Shaping a minibinder against a bacterial WW domain-containing protein

The surface we are covering is an exposed strand with helices beside it, on a bacterial WW domain-containing protein. The strand offers backbone hydrogen bonds, and the helices offer hydrophobic and polar side chains. All structures and binding effects here are computed estimates that experiments would have to confirm.

Here is the target: MAHYAHVNSENIVTFVTALSNDIAVVDGVDDEPKSIAFLESLNIVEGGTWVRSSYNNNIRGRHAQEGDVYDSSLDIFKMPDDIKPFPSWVMNETTGYWEAPVAETPGYTWNEDAGEWQQPPQPEDFPSFTWQTHWQDGVKRPNGCWSPPVAYPGTWEYEDGDNDGKTRIYTGTTYAWDEASTSWVEEE

And here is our starting minibinder, 68 residues long: MTKKIKIKLKVIDEDGNEKIYELLAYAIDKDGDEYVAFWYDKILYIGLLKGGNKAKFDDNISVERLEN

This is the structural model for those sequences.
Amino acid sequence: MAHYAHVNSENIVTFVTALSNDIAVVDGVDDEPKSIAFLESLNIVEGGTWVRSSYNNNIRGRHAQEGDVYDSSLDIFKMPDDIKPFPSWVMNETTGYWEAPVAETPGYTWNEDAGEWQQPPQPEDFPSFTWQTHWQDGVKRPNGCWSPPVAYPGTWEYEDGDNDGKTRIYTGTTYAWDEASTSWVEEE
Amino acid sequence: MTKKIKIKLKVIDEDGNEKIYELLAYAIDKDGDEYVAFWYDKILYIGLLKGGNKAKFDDNISVERLEN
């Protein structure tokens, strides 16, 4: 599929279309002029322009979404100002994303008043949880996560090709944490 | 008011989730190729059925034409 954003006269993405390769690809290569001409021939929208976008963020920064700003001088799609997460965050003019002024610590939560990434608050529903390096949803969290204080009683193995022990595949009987009893309960 | 049977599409995403949509637009060119357009997850998909009831638009989206 080749993705095309419709950009209005205010440089706002109004919607995104996906063209099948049968329309968009000539001799194994995306043909942007042909695809734009095809889209214009459909007359599905009045005015504006068509700008190619990448679903996988391979061109023009982030993939275009409705409401994004197309910056023609940078040739990227940018998150609009009204979804800026925090006043201190800055636009990354390569990716089109709002970024914190401090590099992210994975698994942490941004605190705007402190200007830093902080350990997320303990979930209110799980007062027994402790912050520790653990697996969550089968993936190791090296900076920590809130986890049950009792080891998972089920069986598991590391994913094939996982030399770092980062990913577990749980096998056999599965268990769920029950906060009231502070124990793992068999699921089934 | 004229009752018409609208063409429906079964869209299958990369995770195997199935949803049924009414066809937004339909055209046949001079060579008999059927053009279809539909909204899926806020994206307007446009492609060819190539004279069949099923098409694969890319690796991520498959479409099956259902009886009207």

The binder's fourth strand pairs with that target strand, its Leu44 and Ile46 making backbone hydrogen bonds to target Val16, Ala18 and Ser20. From the third strand, binder Tyr35 rests against target Ile23 and Phe38, and binder Trp39 against target Phe15. Every replacement is made in the best binder so far, which we call the incumbent.

We begin with L48Q and A55V, and this variant is superior by the score. On the fourth strand, Leu48 touches only target Asp22, whereas Gln48 also reaches Ile23 and hydrogen-bonds through its backbone to Ser20. On the fifth strand, Val55 newly grazes target Ser20, which binder Phe57 now meets too. Binder Lys50 loses its salt bridge to target Asp22. We cannot divide the credit, and both replacements go forward.

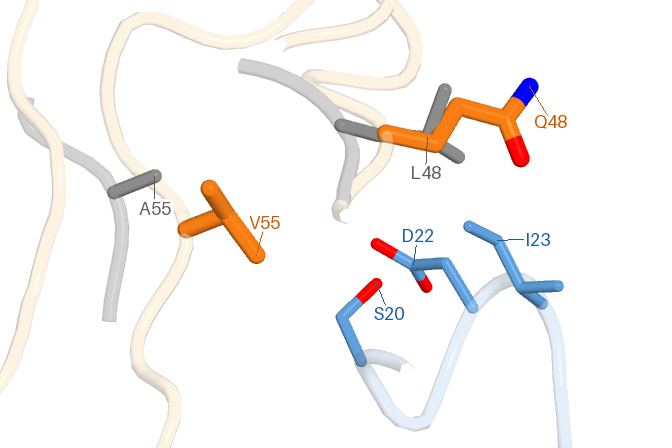
L48Q and A55V beside target Ser20, Asp22 and Ile23, with old side chains gray, new ones orange and target residues blue. Throughout, dashed lines are the polar contacts of just the one model drawn; only those that persist from model to model count as bonds in the text.

Next come L24F and A27Y, on the second strand, and the score again rates the pair superior. Position 24 stays off the target. Tyr27 reaches target Leu42, as alanine does not, and binder Ile46 gains the same partner. Covering that hydrophobic residue may explain the gain. Both replacements join the incumbent.

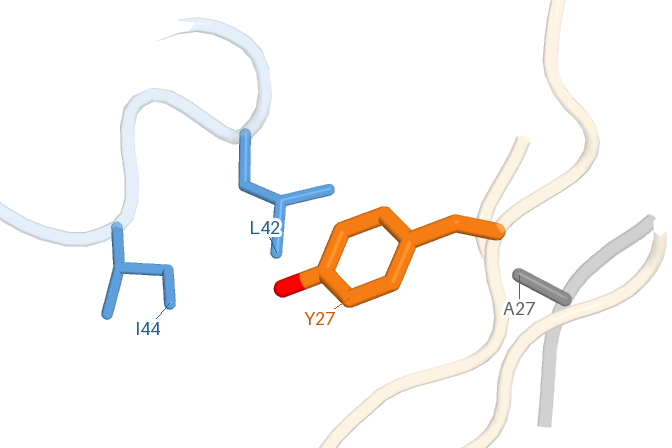
A27Y with target Leu42 and Ile44.

With K50Y and V55A, the variant is inferior by the score. In its loop, Tyr50 exchanges lysine's packing against target Asp22 for a hydrogen bond. But Ala55 no longer reaches target Ser20, and binder Gln48 loses its bond there, which may outweigh the new one.

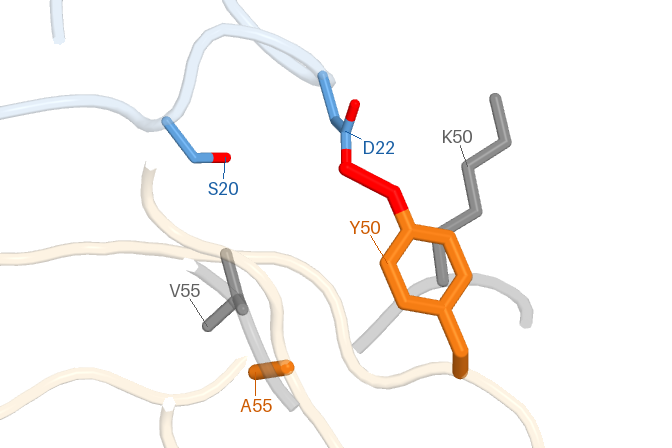
K50Y and V55A near target Ser20 and Asp22.

D41N with F57L also scores as inferior. Loop position 41 has no lasting target contact either way. On the fifth strand, Phe57 lies against target Met1 and Ser20, while the smaller leucine only brushes them, and binder Gln48's bond to Ser20 disappears. The ring probably fills this space better.

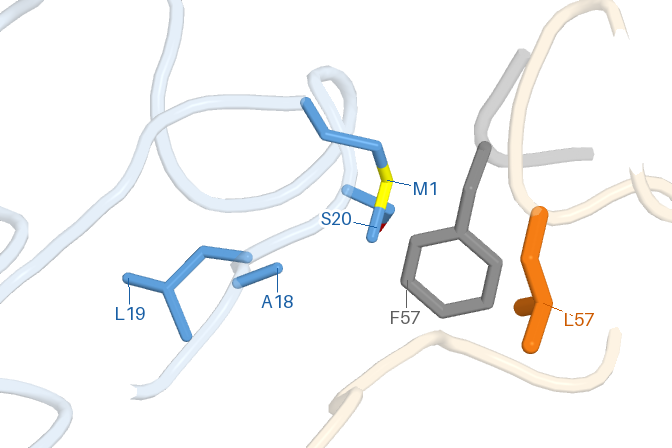
F57L with target Met1, Ala18, Leu19 and Ser20.

Now take K4L, on the first strand. By the score it is far superior, and becomes the incumbent. Neither side chain touches the target steadily, yet binder Lys30 now meets target Ser41, and binder Phe57 gains a backbone hydrogen bond with target Met1. Perhaps leucine settles the binder's own fold, improving the fit indirectly.

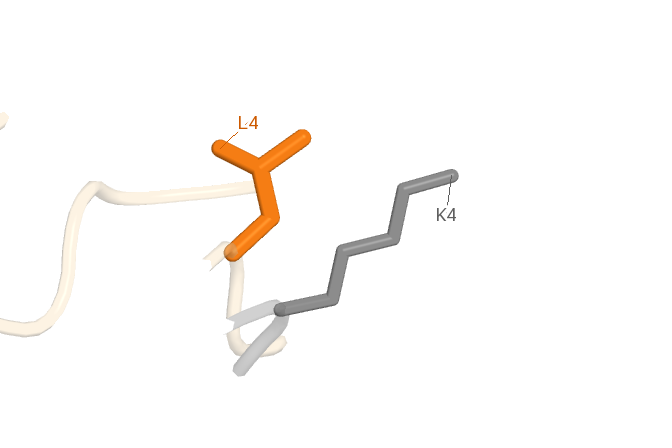
K4L, with no target residue close enough to draw.

Y35E and Y45R together are far inferior by the score. In the incumbent, Tyr35 covers target Ile23 and Phe38, and Tyr45 covers target Met1 and Ala18. The variant cannot be placed reliably on the target at all. Charged groups are costly to bury, so they plausibly suit these nonpolar patches poorly.

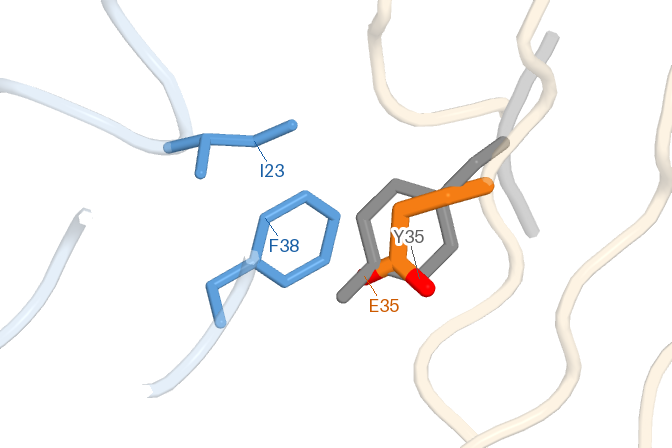
Y35E with target Ile23 and Phe38.

For K30E with L44R, the score is far inferior too. Glu30 gives up the second strand's contact with target Ser41. Arg44 keeps the strand pairing and still lies against target Phe15 and Thr17, but loses leucine's backbone bond to Thr17. Binder Ile43 also leaves Thr17, and Phe57 loses its bond to target Met1. Either replacement could be responsible.

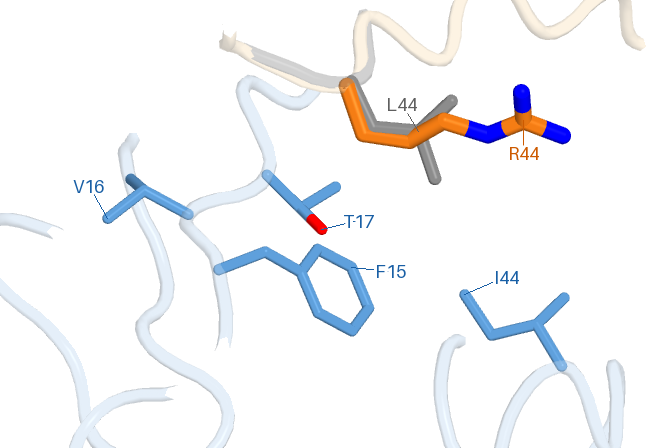
L44R among target Phe15, Val16, Thr17 and Ile44.

D13N leaves the score essentially level. It removes a charge from the first strand, where neither residue engages the target, and the incumbent stays.

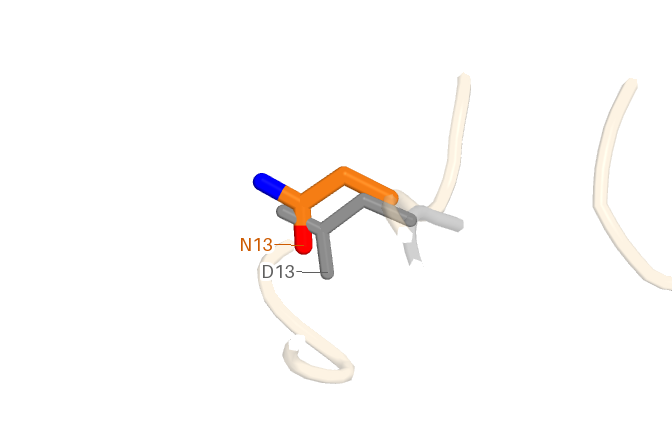
D13N, with no target residue within drawing range.

Y35W with I46M scores as far inferior. Trp35 retains tyrosine's partners, target Ile23 and Phe38. Met46 preserves the strand pairing but trades target Phe38 for Leu39, and binder Lys30 leaves target Ser41. The bulkier ring, the more flexible methionine, or both may spoil a close fit against the helix.

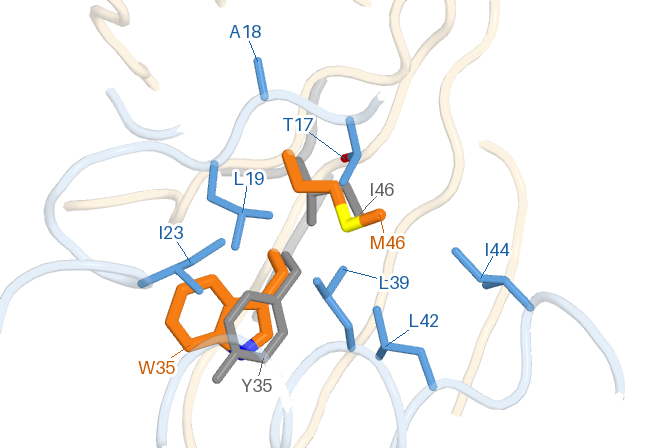
I46M and Y35W with target Leu19, Ile23, Leu39 and Leu42.

L9I makes no real difference to the score. It exchanges similar hydrophobic residues on the first strand, neither in steady contact with the target, so we keep leucine.

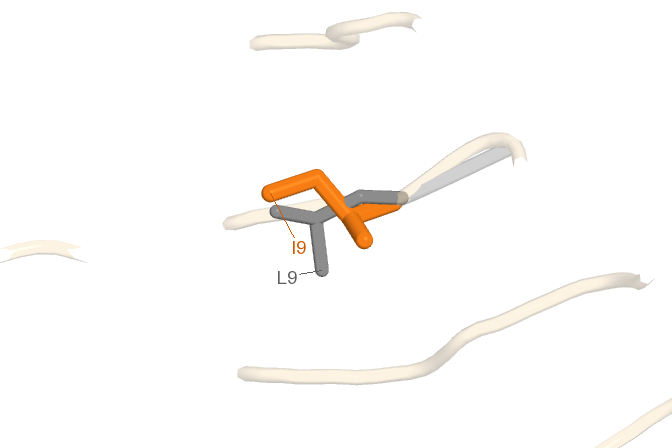
L9I, with no target residue nearby to draw.

D15Y, in a binder loop, proves far inferior by the score. Neither residue holds the target directly. Elsewhere, binder Asp58 gains hydrogen bonds to target Met1 and Asn21, while both contacts that arrived with K4L vanish. That suggests a shifted fit, though the contacts do not tell us why it shifts.

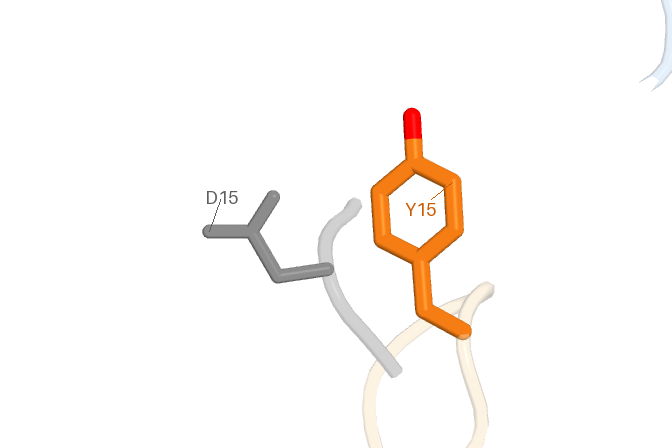
D15Y, with the old binder laid onto the new pose and no target residue near enough to draw.

Combining I5E and Q48K gives a far inferior score. Lys48 still touches target Asp22 but lacks glutamine's backbone bond to Ser20. Position 5 stays off the target, although glutamate there might disturb the first strand's packing. New contacts with target Leu42 and Ile44 appear, and those gained with K4L are lost.

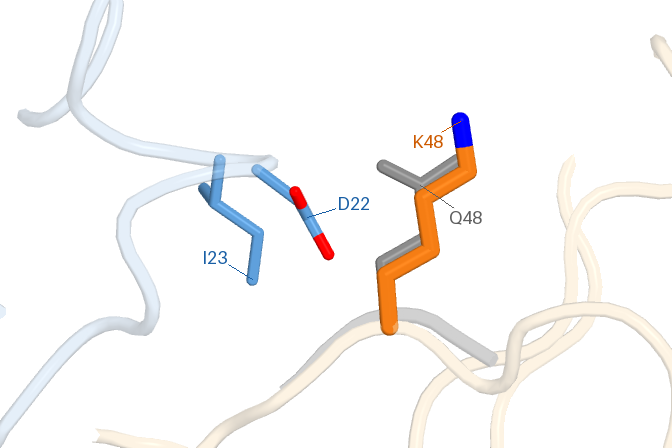
Q48K beside target Asp22 and Ile23.

The variant carrying I43R and D58V is far inferior by the score. On the fourth strand, Arg43 keeps isoleucine's partners, target Thr17 and Ala18, and adds target His3 and a hydrogen bond to His63. On the fifth, Val58 sits against target Met1, which aspartate only skims. However, the backbone bonds to target Thr17 and Met1 go, as does the Ser41 contact. Added side-chain contacts apparently do not compensate.

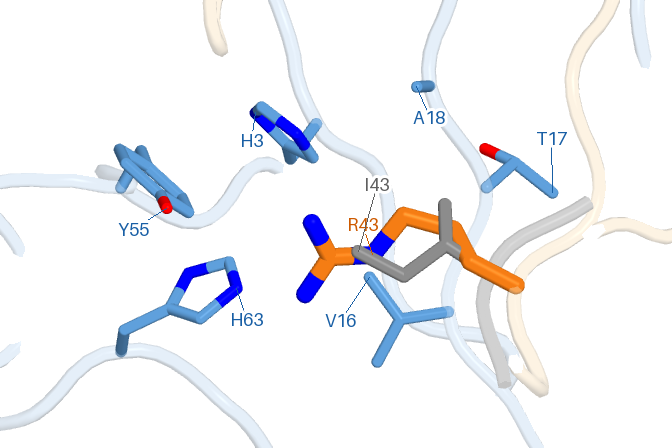
I43R with target His3, Thr17, Ala18 and His63.

Y35F and Q48R come out about even with the incumbent by the score. Phe35 covers target Ile23 and Phe38 as tyrosine does, suggesting that the hydroxyl is dispensable. Arg48 keeps the backbone bond to target Ser20 and touches Asp22 and Ile23, so positive charge alone is unlikely to explain the Lys48 variant. Binder Lys30 gains a hydrogen bond to target Ser41, while binder Lys50 leaves Asp22. Neither replacement is kept.

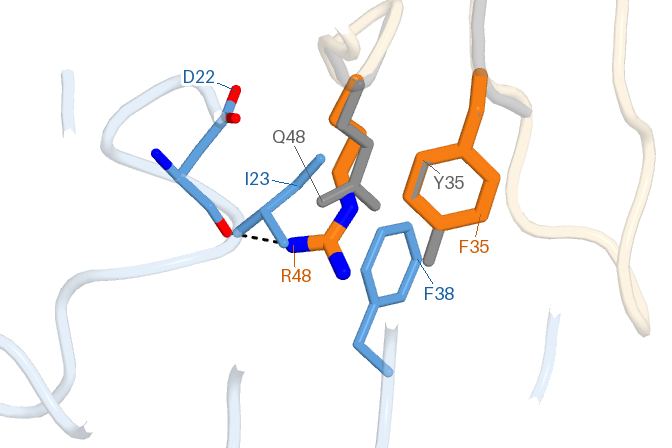
Q48R and Y35F with target Asp22, Ile23 and Phe38.

I46E on its own is far inferior by the score. Isoleucine here nestles among target Leu19, Phe38 and Leu42, and with glutamate no dependable binding arrangement is predicted. The likely cause is a charge forced into a hydrophobic cluster.

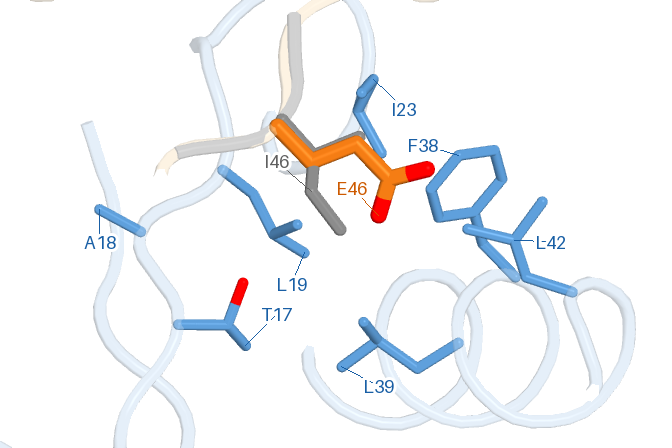
I46E laid onto the earlier design's pose, with target Leu19, Phe38 and Leu42.

With L66E, the score is about unchanged. This loop position makes no lasting target contact before or after, and presumably leaves the charge in water. The incumbent stands.

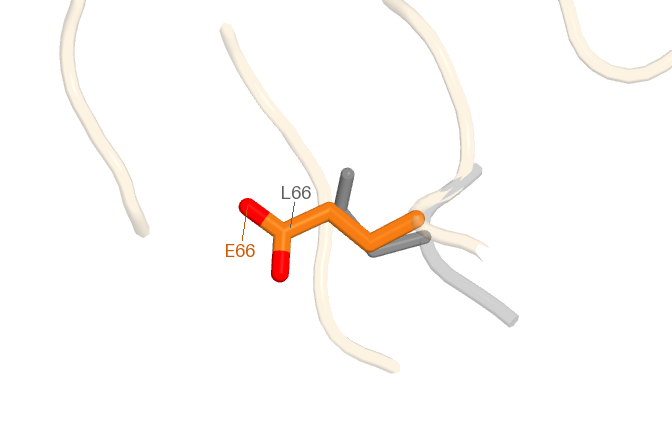
L66E, with no target residue close enough to show.

Y35L paired with I43L is far inferior by the score. The incumbent's Tyr35 covers target Ile23 and Phe38, and its Ile43 meets target Thr17 and Ala18, but the variant finds no reliable placement. Hydrophobicity alone seems insufficient. Losing the flat ring, or isoleucine's strand-favoring branched shape, could each matter.

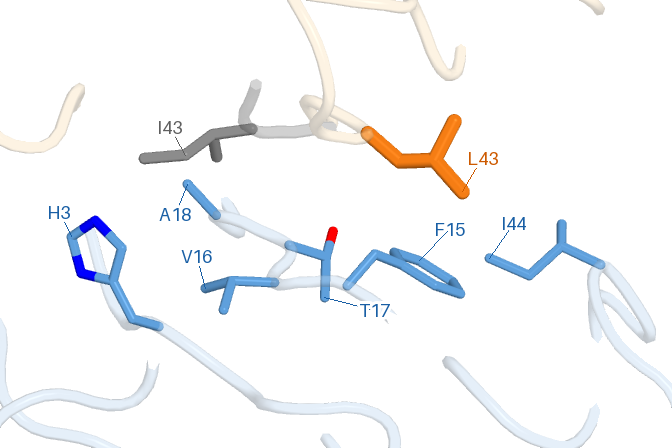
I43L laid onto the earlier design's pose, with target His3, Phe15, Thr17 and Ala18.

Our best design therefore carries K4L, L24F, A27Y, L48Q and A55V. By the score it is far superior to the start, and its interface is predicted with confidence. In that model, binder Ile28 rather than Tyr27 covers target Leu42, so the tyrosine's direct role is uncertain.

Here is its sequence: MTKLIKIKLKVIDEDGNEKIYELFAYYIDKDGDEYVAFWYDKILYIGQLKGGNKVKFDDNISVERLEN

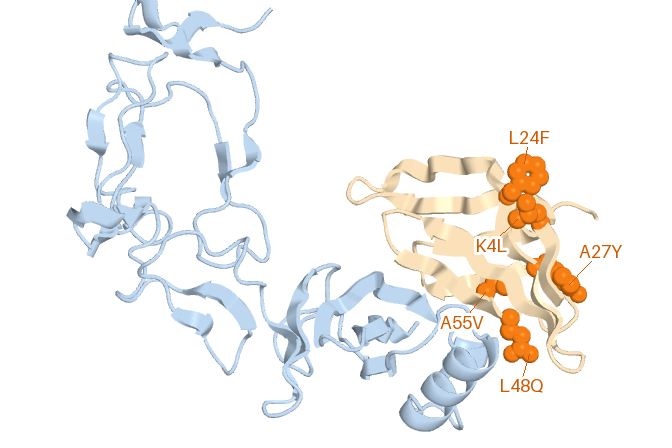
The whole final complex, with the target pale blue, the binder pale orange and the side chains that differ from the start as orange spheres.

So what does this target want from a binder? The predictions favor a strand that pairs with target Val16, Ala18 and Ser20 through binder positions 44 and 46. Isoleucine suits position 46, among target Leu19, Phe38 and Leu42, and a tyrosine or phenylalanine ring suits position 35, over target Ile23 and Phe38. Around them, the favored binder keeps Trp39, Ile43, Leu44 and Tyr45 against the target strand, Phe57 against target Met1, and Lys30 beside target Ser41. Glutamine or arginine at binder position 48 preserves the backbone bond to target Ser20.

The predictions argue against glutamate at binder position 46. Less certainly, because the replacements come in pairs, they also disfavor charges at 35 and at 43 through 45, leucine or tryptophan at 35, and a smaller side chain at 57. And positions away from the target deserve attention too: the predictions strongly favor leucine over lysine at binder position 4, and aspartate over tyrosine at 15.